Nanobody substitutions against a STAS domain-containing protein

The nanobody covers a surface near the N-terminus of its target, a STAS domain-containing protein from Micromonosporaceae. The patch comprises a short strand, its flanking loops and one face of a helix, and mixes hydrophobic side chains with polar and acidic ones. All structures and outcomes here are unverified predictions from a structural model, with nothing measured.

Target sequence: MRTRDDGTIVLQPHGEVGLDAAVELRQTLVHLVRRVRPCRLVVDLAEVTSLDDINAGTLVAIVPVADEHGVAVFLDNSPAGVADLLCACGVPQQRLRPLPA

Starting nanobody: EVQLVESGGGLVQAGDSLRLSCTASGRNFITASFAWFRQAPGKEREFVSVIRMILGRTDYADSVRGRFSISADSAKNTVYLQMNSLKPEDTAVYYCAVRSTWTPRLSPSESRYDHWGQGTQVTVSS

Predicted complex (target, then binder):
Amino acid sequence: MRTRDDGTIVLQPHGEVGLDAAVELRQTLVHLVRRVRPCRLVVDLAEVTSLDDINAGTLVAIVPVADEHGVAVFLDNSPAGVADLLCACGVPQQRLRPLPA
Amino acid sequence: EVQLVESGGGLVQAGDSLRLSCTASGRNFITASFAWFRQAPGKEREFVSVIRMILGRTDYADSVRGRFSISADSAKNTVYLQMNSLKPEDTAVYYCAVRSTWTPRLSPSESRYDHWGQGTQVTVSS
């Protein structure tokens, strides 16, 4: 629910992001990228406890779609297991920003 | 600073309609969910309805489903609760609340909501 001073929108999923979330997550991200079109969209993963493969794929796939619409997408604060999955799914490392050590 | 201001409460008779408003300020709320809760004298606060600003997903407590309707005007950062066919048991202070986090299902739990308005009184006489 945060907008940063630089036009950044933050989406902060919470808890288990499993198969029951797949449609709603995809529709939410597509709407943000195609209709809202902030300069920057941060998906803050700090409170995600699990992420299934379908939803991980959605997060990866939205990056190039967002670029086409002038939206820079970052996947922030991934817990270690989630970060490993996103890397395995092909997310560019520049878009995956970890918590400071 | 996030602020939520409710308005539209009042005294009405059973069967009447009333529309509550909640205007939010302090940041962009496109990724947020807004809920109405109510608290009657001597009772615990209870969930009434919720709307997710993006895509307009809604849910309702069983006690109001079919009579109440939640909606939003995202350009005005305002959420509405249209209350039809009011009953004396709808008498309560109605609170607006906002949740910053996203889940695939909307939550009726008050503990999930980050900020609360001051409340507006709705009184339904028989």
């Amino acid at each position: 629910m945060r907008t940063r001073d630089d036009g950044t929108i933050v989406l902060q999923p919470h808890g288990e992001v499993g198969l029951d979330a797949a449609v709603e997550l995809r529709q939410t991200l597509v709407h943000l990228v195609r209709r809202v079109r902030p300069c920057r969209l941060v998906v803050d993963l700090a409170e995600v406890t699990s992420l299934d493969d379908i939803n991980a794929g959605t997060l990866v796939a939205i990056v190039p779609v967002a670029d086409e619409h002038g939206v820079a997408v970052f996947l922030d604060n991934s817990p270690a297991g989630v970060a490993d999955l996103l890397c395995a799914c092909g997310v560019p490392q520049q878009r995956l920003r970890p918590l400071p050590a | 600073e996030v602020q939520l201001v409710e308005s539209g409460g009042g005294l009405v008779q059973a069967g009447d309609s009333l529309r509550l408003s909640c205007t939010a300020s302090g940041r962009n709320f496109i990724t947020a969910s807004f809920a109405w809760f109510r608290q009657a004298p001597g009772k615990e606060r209870e969930f009434v309805s919720v709307i997710r600003m993006i895509l307009g997903r809604t849910d309702y407590a069983d006690s109001v489903r079919g009579r109440f309707s939640i909606s939003a005007d995202s350009a005005k950062n305002t959420v509405y609760l249209q209350m039809n066919s009011l009953k004396p048991e709808d008498t309560a202070v109605y609170y607006c609340a906002v949740r910053s986090t996203w889940t695939p299902r909307l939550s009726p739990s008050e503990s999930r909501y980050d900020h609360w308005g001051q409340g507006t009184q709705v009184t339904v006489s028989s």

Numbering is sequential along each chain and follows no antibody scheme. Each step alters the nanobody and is compared with the current lead, initially the starting design.

1. A32→R, in CDR1, seems to hurt predicted binding badly. Both side chains only graze target M1, but their neighbors rearrange. Binder I30 leaves target I9, and binder T31 loses target L11 and its hydrogen bond to the V10 backbone. New contacts with target M1, T3 and H14 apparently cannot make up for this looser hold on the strand. The lead is unchanged.

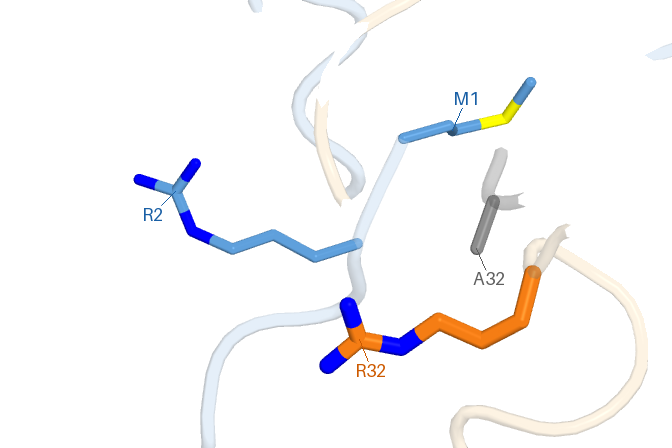
A32→R beside target M1 and R2, with the old side chain gray, the new one orange and target residues blue. Only one of the repeated predictions is pictured each time, with dashes for its possible hydrogen bonds; the text counts only contacts that most of the models share.

2. The T31→V variant, also in CDR1, is set against the current lead, and its predicted binding is far inferior. Threonine hydrogen-bonds to the backbone of target V10 while nestling against V10, L11 and L32. Valine has nearly the same shape but no hydroxyl, and the model cannot place the variant reliably. The hydroxyl probably anchors the loop, so T31 stays.

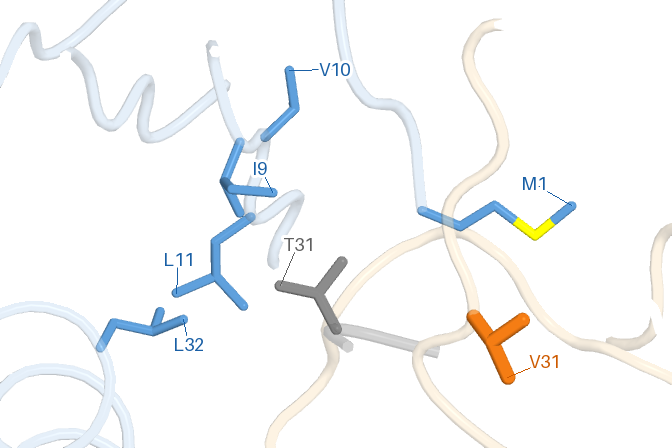
T31→V laid onto the earlier pose, with target I9, V10, L11 and L32.

3. I'd call T101→I, in CDR3, neutral for predicted binding. Both residues rest against target Q12 and H14, suggesting that this threonine supplies contact surface and has little need of its hydroxyl. The substitution is not kept.

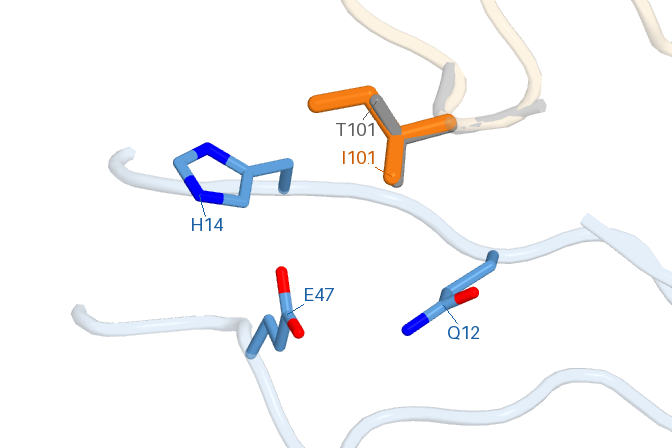
T101→I with target Q12, H14 and E47.

4. I30→F + R57→Q, in CDR1 and CDR2, seems to hurt modelled binding severely. In the lead, I30 lies against target I9, while R57 forms a salt bridge with target E24 and a hydrogen bond with Q27. The variant has no dependable docking position. The ring may crowd the strand, and glutamine removes a charge pair, but the two effects cannot be separated. Both are dropped.

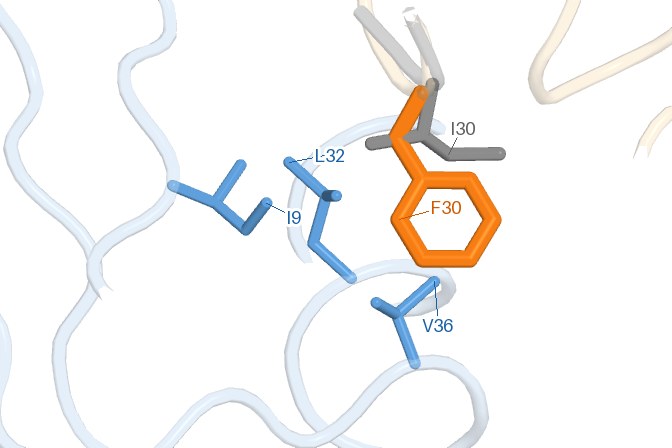
I30→F laid onto the earlier pose, with target I9, L32 and V36.

5. Against the current lead, I54→V + T101→Y gives superior predicted binding. In CDR2, valine keeps isoleucine's contacts with target T28, H31 and L32 and adds a backbone hydrogen bond to H31. In CDR3, tyrosine lies against target H14 but gives up Q12. Binder I30 also reaches target L32, and binder R52 settles against target E24. The smaller valine may let the loop sit closer to the helix, though neither substitution can take the credit alone. Both enter the new lead.

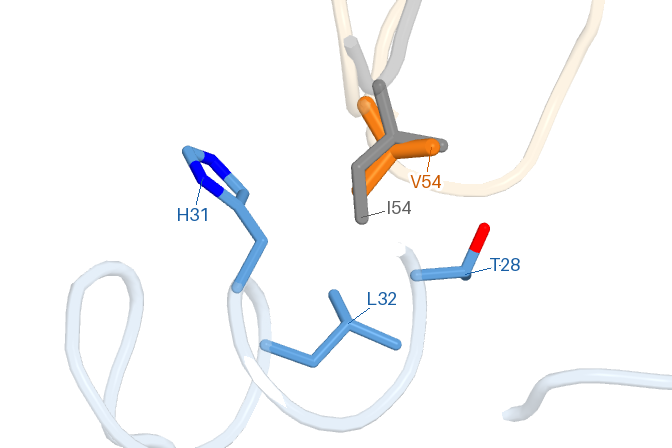
I54→V with target T28, H31 and L32.

6. I'd call L55→S, in CDR2, a loser for predicted binding. Leucine covers target Q27 and H31, whereas serine only brushes E24. Binder W102 gains a hydrogen bond to target T28, but this evidently does not replace the lost packing. Even polar helix residues offer surface that a larger hydrophobic side chain can use, and L55 stays.

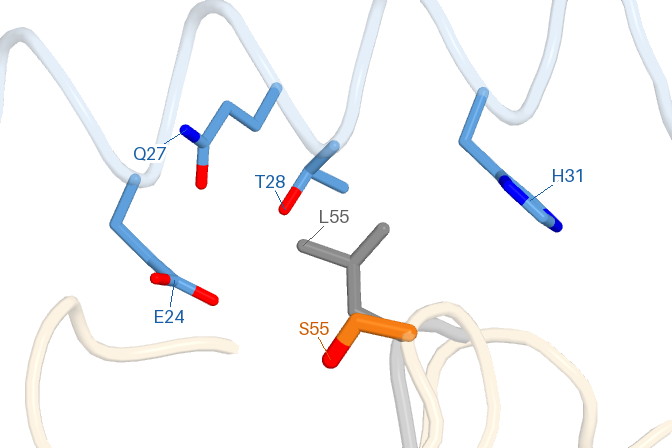
L55→S with target E24, Q27, T28 and H31.

7. I30→V seems not to matter for computed binding. The shorter side chain holds target I9 but no longer reaches L32. Binder V54 also loses target L32 and its hydrogen bond to H31, so these contacts look individually dispensable. The lead keeps I30.

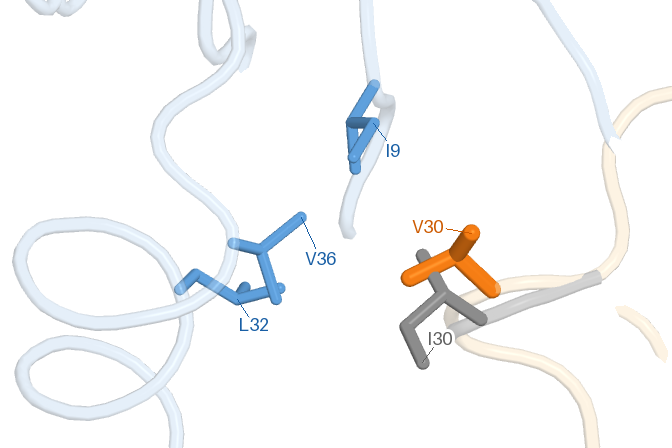
I30→V with target I9, L32 and V36.

8. Compared with the current lead, V54→P is far inferior in predicted binding. Proline still meets target T28, H31 and L32, but the backbone hydrogen bond to H31 disappears. Binder I30 slips off target L32, while binder L55 gains target T28. Step 7 lost that same hydrogen bond harmlessly, so proline's restriction of the CDR2 backbone is a likelier cause. V54 stays.

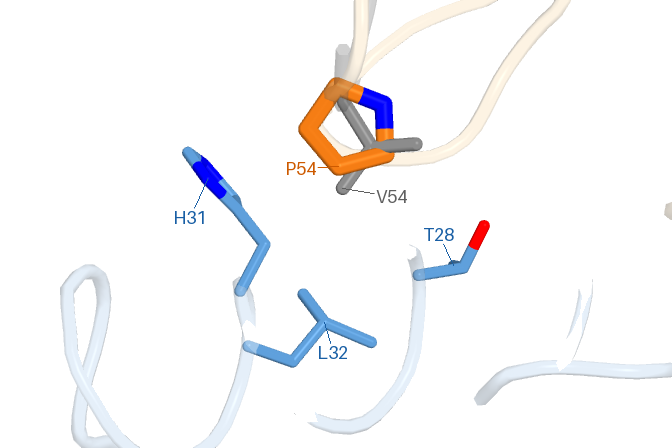
V54→P with target T28, H31 and L32.

9. I'd call M53→V, in CDR2, a winner for predicted binding. Neither residue makes lasting contact with the target, and the only addition is binder N28 against target V10. A compact, branched side chain may support the loops better, but the contacts do little to explain the gain. V53 joins the lead.

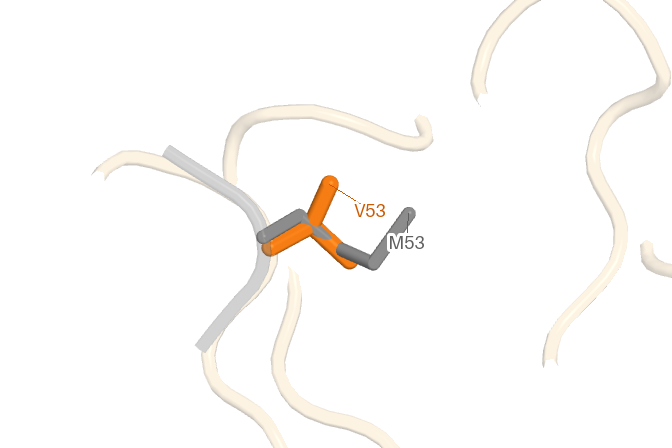
M53→V, with no target residue close enough to draw.

10. F29→E, in CDR1, seems to hurt predicted binding greatly. F29 touches target M1 in the starting design but has no persistent partner in the current lead. Even so, glutamate leaves the model without a reliable complex. Phenylalanine here often packs inward to shape CDR1, a role that a charged side chain would fill poorly. F29 stays.

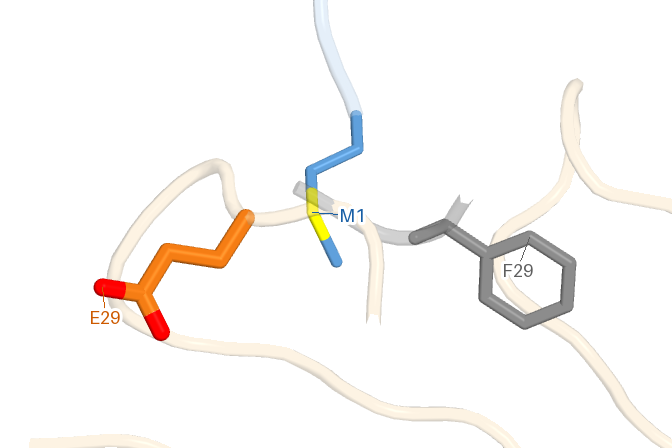
F29→E laid onto the earlier pose, with target M1.

11. The G26→R + R105→D variant falls below the current lead in predicted binding. Position 26, in CDR1, stays clear of the target either way. R105, in CDR3, begins the run in a salt bridge with target D20 and now only skims it, and aspartate makes no steady contact. Binder R27 gains a salt bridge with target D5, while binder N28 loses target V10. Lost glycine flexibility or an acid near D20 could be responsible. Neither substitution is kept.

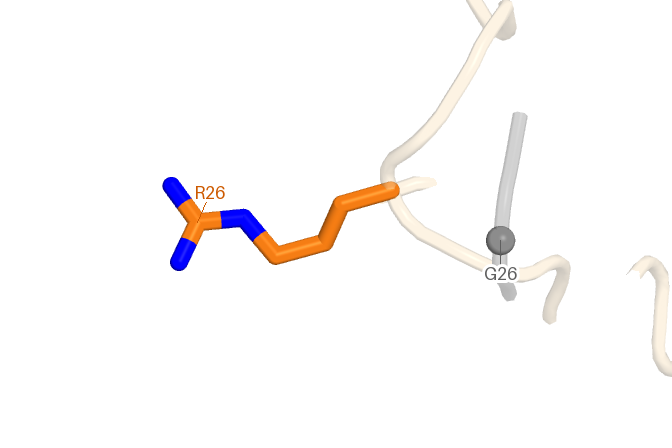
G26→R with the old binder laid onto the new pose and no target residue close enough to draw.

12. I'd call S100→A, in CDR3, neutral for modelled binding. Neither side chain engages the target consistently, so removing the hydroxyl appears to cost nothing. The lead is unchanged.

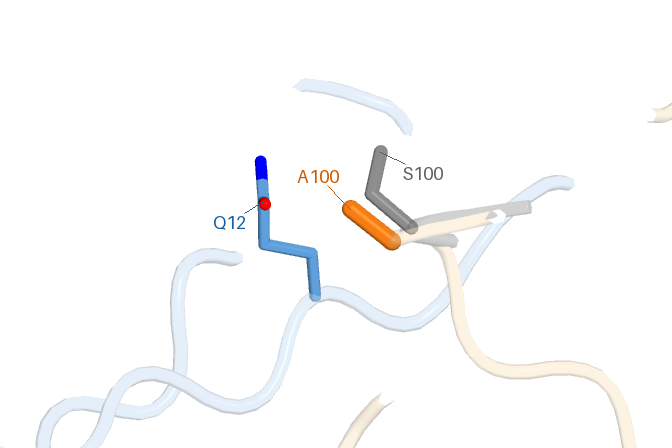
S100→A near target Q12.

13. R27→S, in CDR1, seems to make no difference to predicted binding. Arginine only grazes target R4, and serine finds no regular partner. The long, charged side chain apparently contributes little in this lead, which nonetheless retains it.

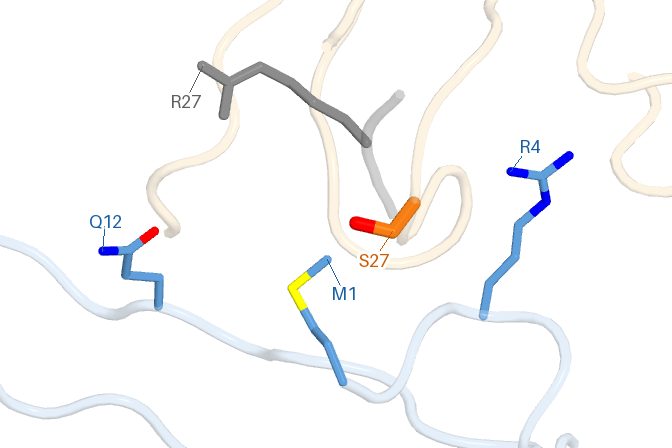
R27→S with target M1, R4 and Q12.

14. Set against the current lead, R27→I + R57→D gives inferior predicted binding. Position 27 trades a faint contact with target R4 for one with T3. Aspartate at 57 loses both the salt bridge to target E24 and the hydrogen bond to Q27. Binder R52 loses its own salt bridge to E24, and binder N28 and L55 leave target V10 and H31, although binder W102 gains target T28. Given the tolerance of position 27 in step 13, I suspect the acid placed near E24, but the pair does not prove it. Both are dropped.

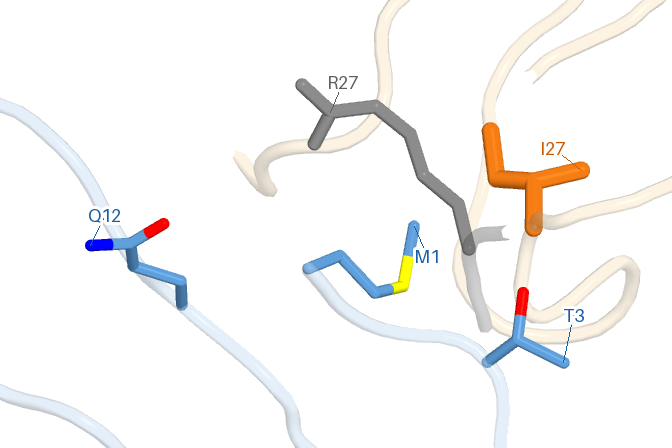
R27→I with target M1, T3 and Q12.

15. I'd call A32→R, tried now on the current lead, a winner for predicted binding. Neither residue makes steady contact with the target, so the contacts leave the gain unexplained. This time CDR1 keeps its hold on the strand, unlike in step 1. The lead has since acquired V53, V54 and Y101, which may let the loops accommodate arginine. A substitution can evidently reverse its effect when its surroundings change. R32 is carried forward.

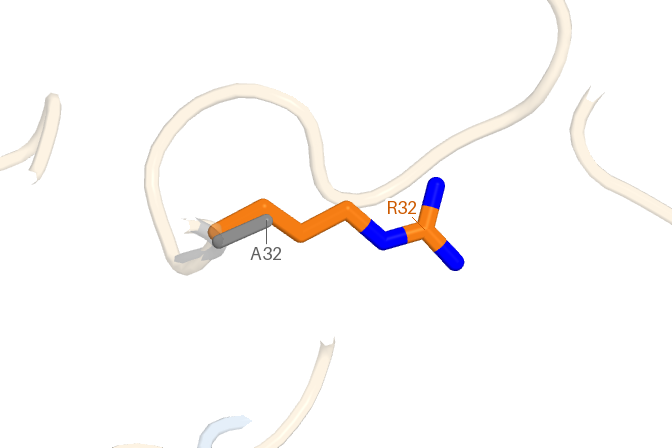
A32→R, with no target residue close enough to draw.

16. Y101→L seems not to matter for predicted binding. Tyrosine now lies against target Q12, H14 and E47, and leucine reaches all of them. Binder L55 also picks up target T28, and binder T103 picks up H14. As in step 3, the position appears to accept varied side chains, with no need for an aromatic ring. Y101 stays.

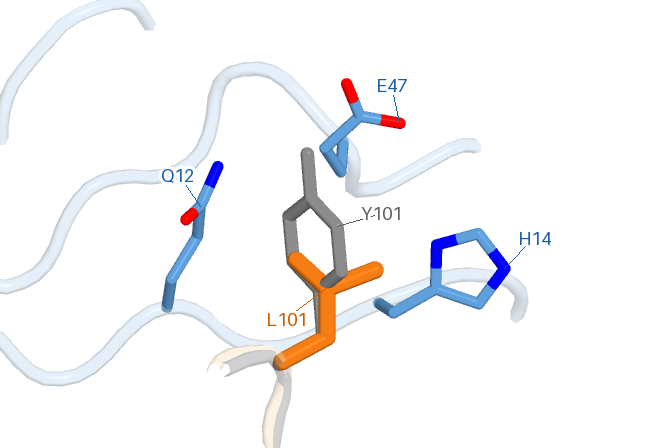
Y101→L with target Q12, H14 and E47.

17. The R57→F variant is compared with the current lead, and its computed binding is far inferior. The ring still touches target E24 but cannot form arginine's salt bridge with it or the hydrogen bond to Q27. Binder T31 loses packing with target V10, and binder Y101 loses E47, while binder W102 gains target A21. This single substitution supports the suspicion from steps 4 and 14 that the helix favors a positively charged hydrogen-bond donor here. R57 stays.

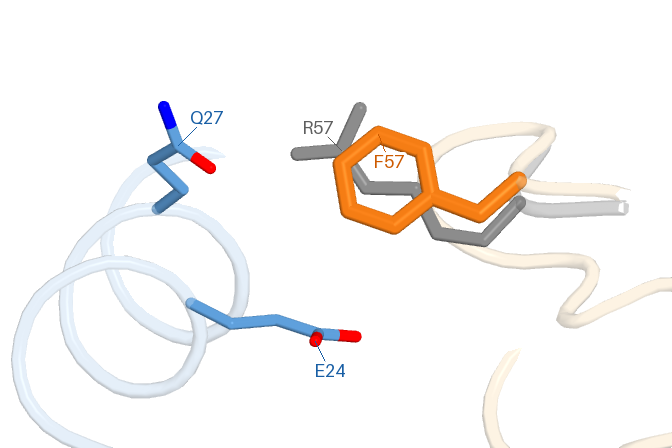
R57→F with target E24 and Q27.

18. I'd call T31→P a heavy loser for predicted binding. In place of threonine's hydrogen bond to target V10 and its packing with V10, L11 and L32, the model finds no trustworthy arrangement. Proline, like valine in step 2, lacks the hydroxyl, and it also constrains the backbone. T31 stays.

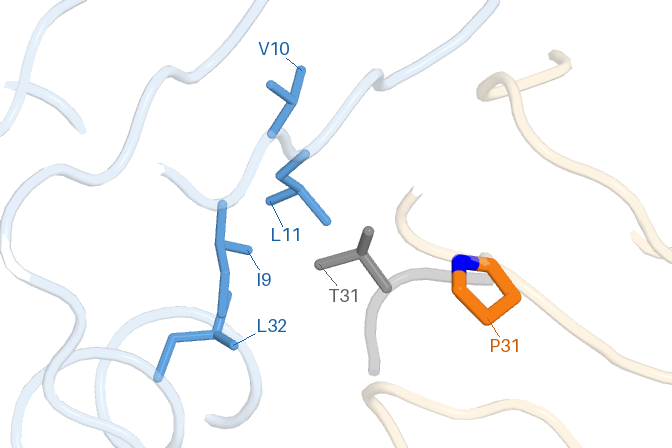
T31→P laid onto the earlier pose, with target I9, V10, L11 and L32.

19. S100→T seems to leave predicted binding about the same. Serine's slight touch on target Q12 disappears. Binder T31 loses packing with target V10, and binder Y101 loses Q12 and E47, without evident cost. Small residues look interchangeable at position 100, and the lead keeps serine.

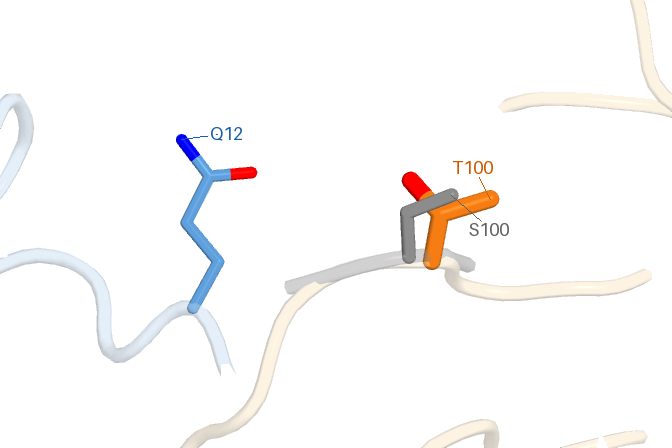
S100→T near target Q12.

The best design is the lead from step 15, carrying A32→R + M53→V + I54→V + T101→Y. Its predicted binding is far better than that of the starting design, and its interface is modelled with confidence.

Final nanobody: EVQLVESGGGLVQAGDSLRLSCTASGRNFITRSFAWFRQAPGKEREFVSVIRVVLGRTDYADSVRGRFSISADSAKNTVYLQMNSLKPEDTAVYYCAVRSYWTPRLSPSESRYDHWGQGTQVTVSS

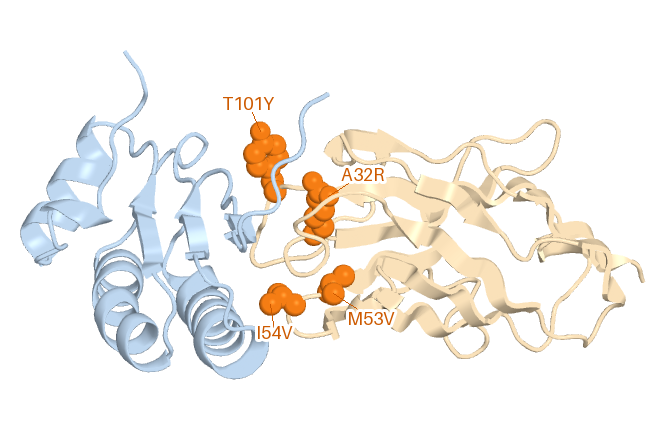
The final complex, with the target pale blue, the binder pale orange and the side chains that differ from the start as orange spheres.

On the target strand, the predictions favor threonine at binder position 31, hydrogen-bonding to the V10 backbone, and a branched aliphatic residue at 30 against I9. Binder N28 adds another hydrogen bond to V10. On the helix, they favor arginine at 57 for target E24 and Q27, with binder R52 also pairing with E24. Valine at 54 and leucine at 55 cover target Q27, T28, H31 and L32.

Between strand and helix, binder W102 lies against target L11, P13, E24 and L25 and makes backbone hydrogen bonds with Q12 and H14, while binder P104 meets target A21. These two, like N28 and R52, are never substituted, so their importance is inferred from contacts alone. Binder positions 100 and 101 look permissive. So does 27 when tested, although R27 forms a salt bridge with target D6 in the final model.

Away from direct contact, the predictions favor phenylalanine at binder position 29, valine at 53 and, only in the later background, arginine at 32. They disfavor removing the hydroxyl at 31 or the positive charge at 57, placing proline at 31 or 54, shrinking 55 to serine, and putting an acid at 29.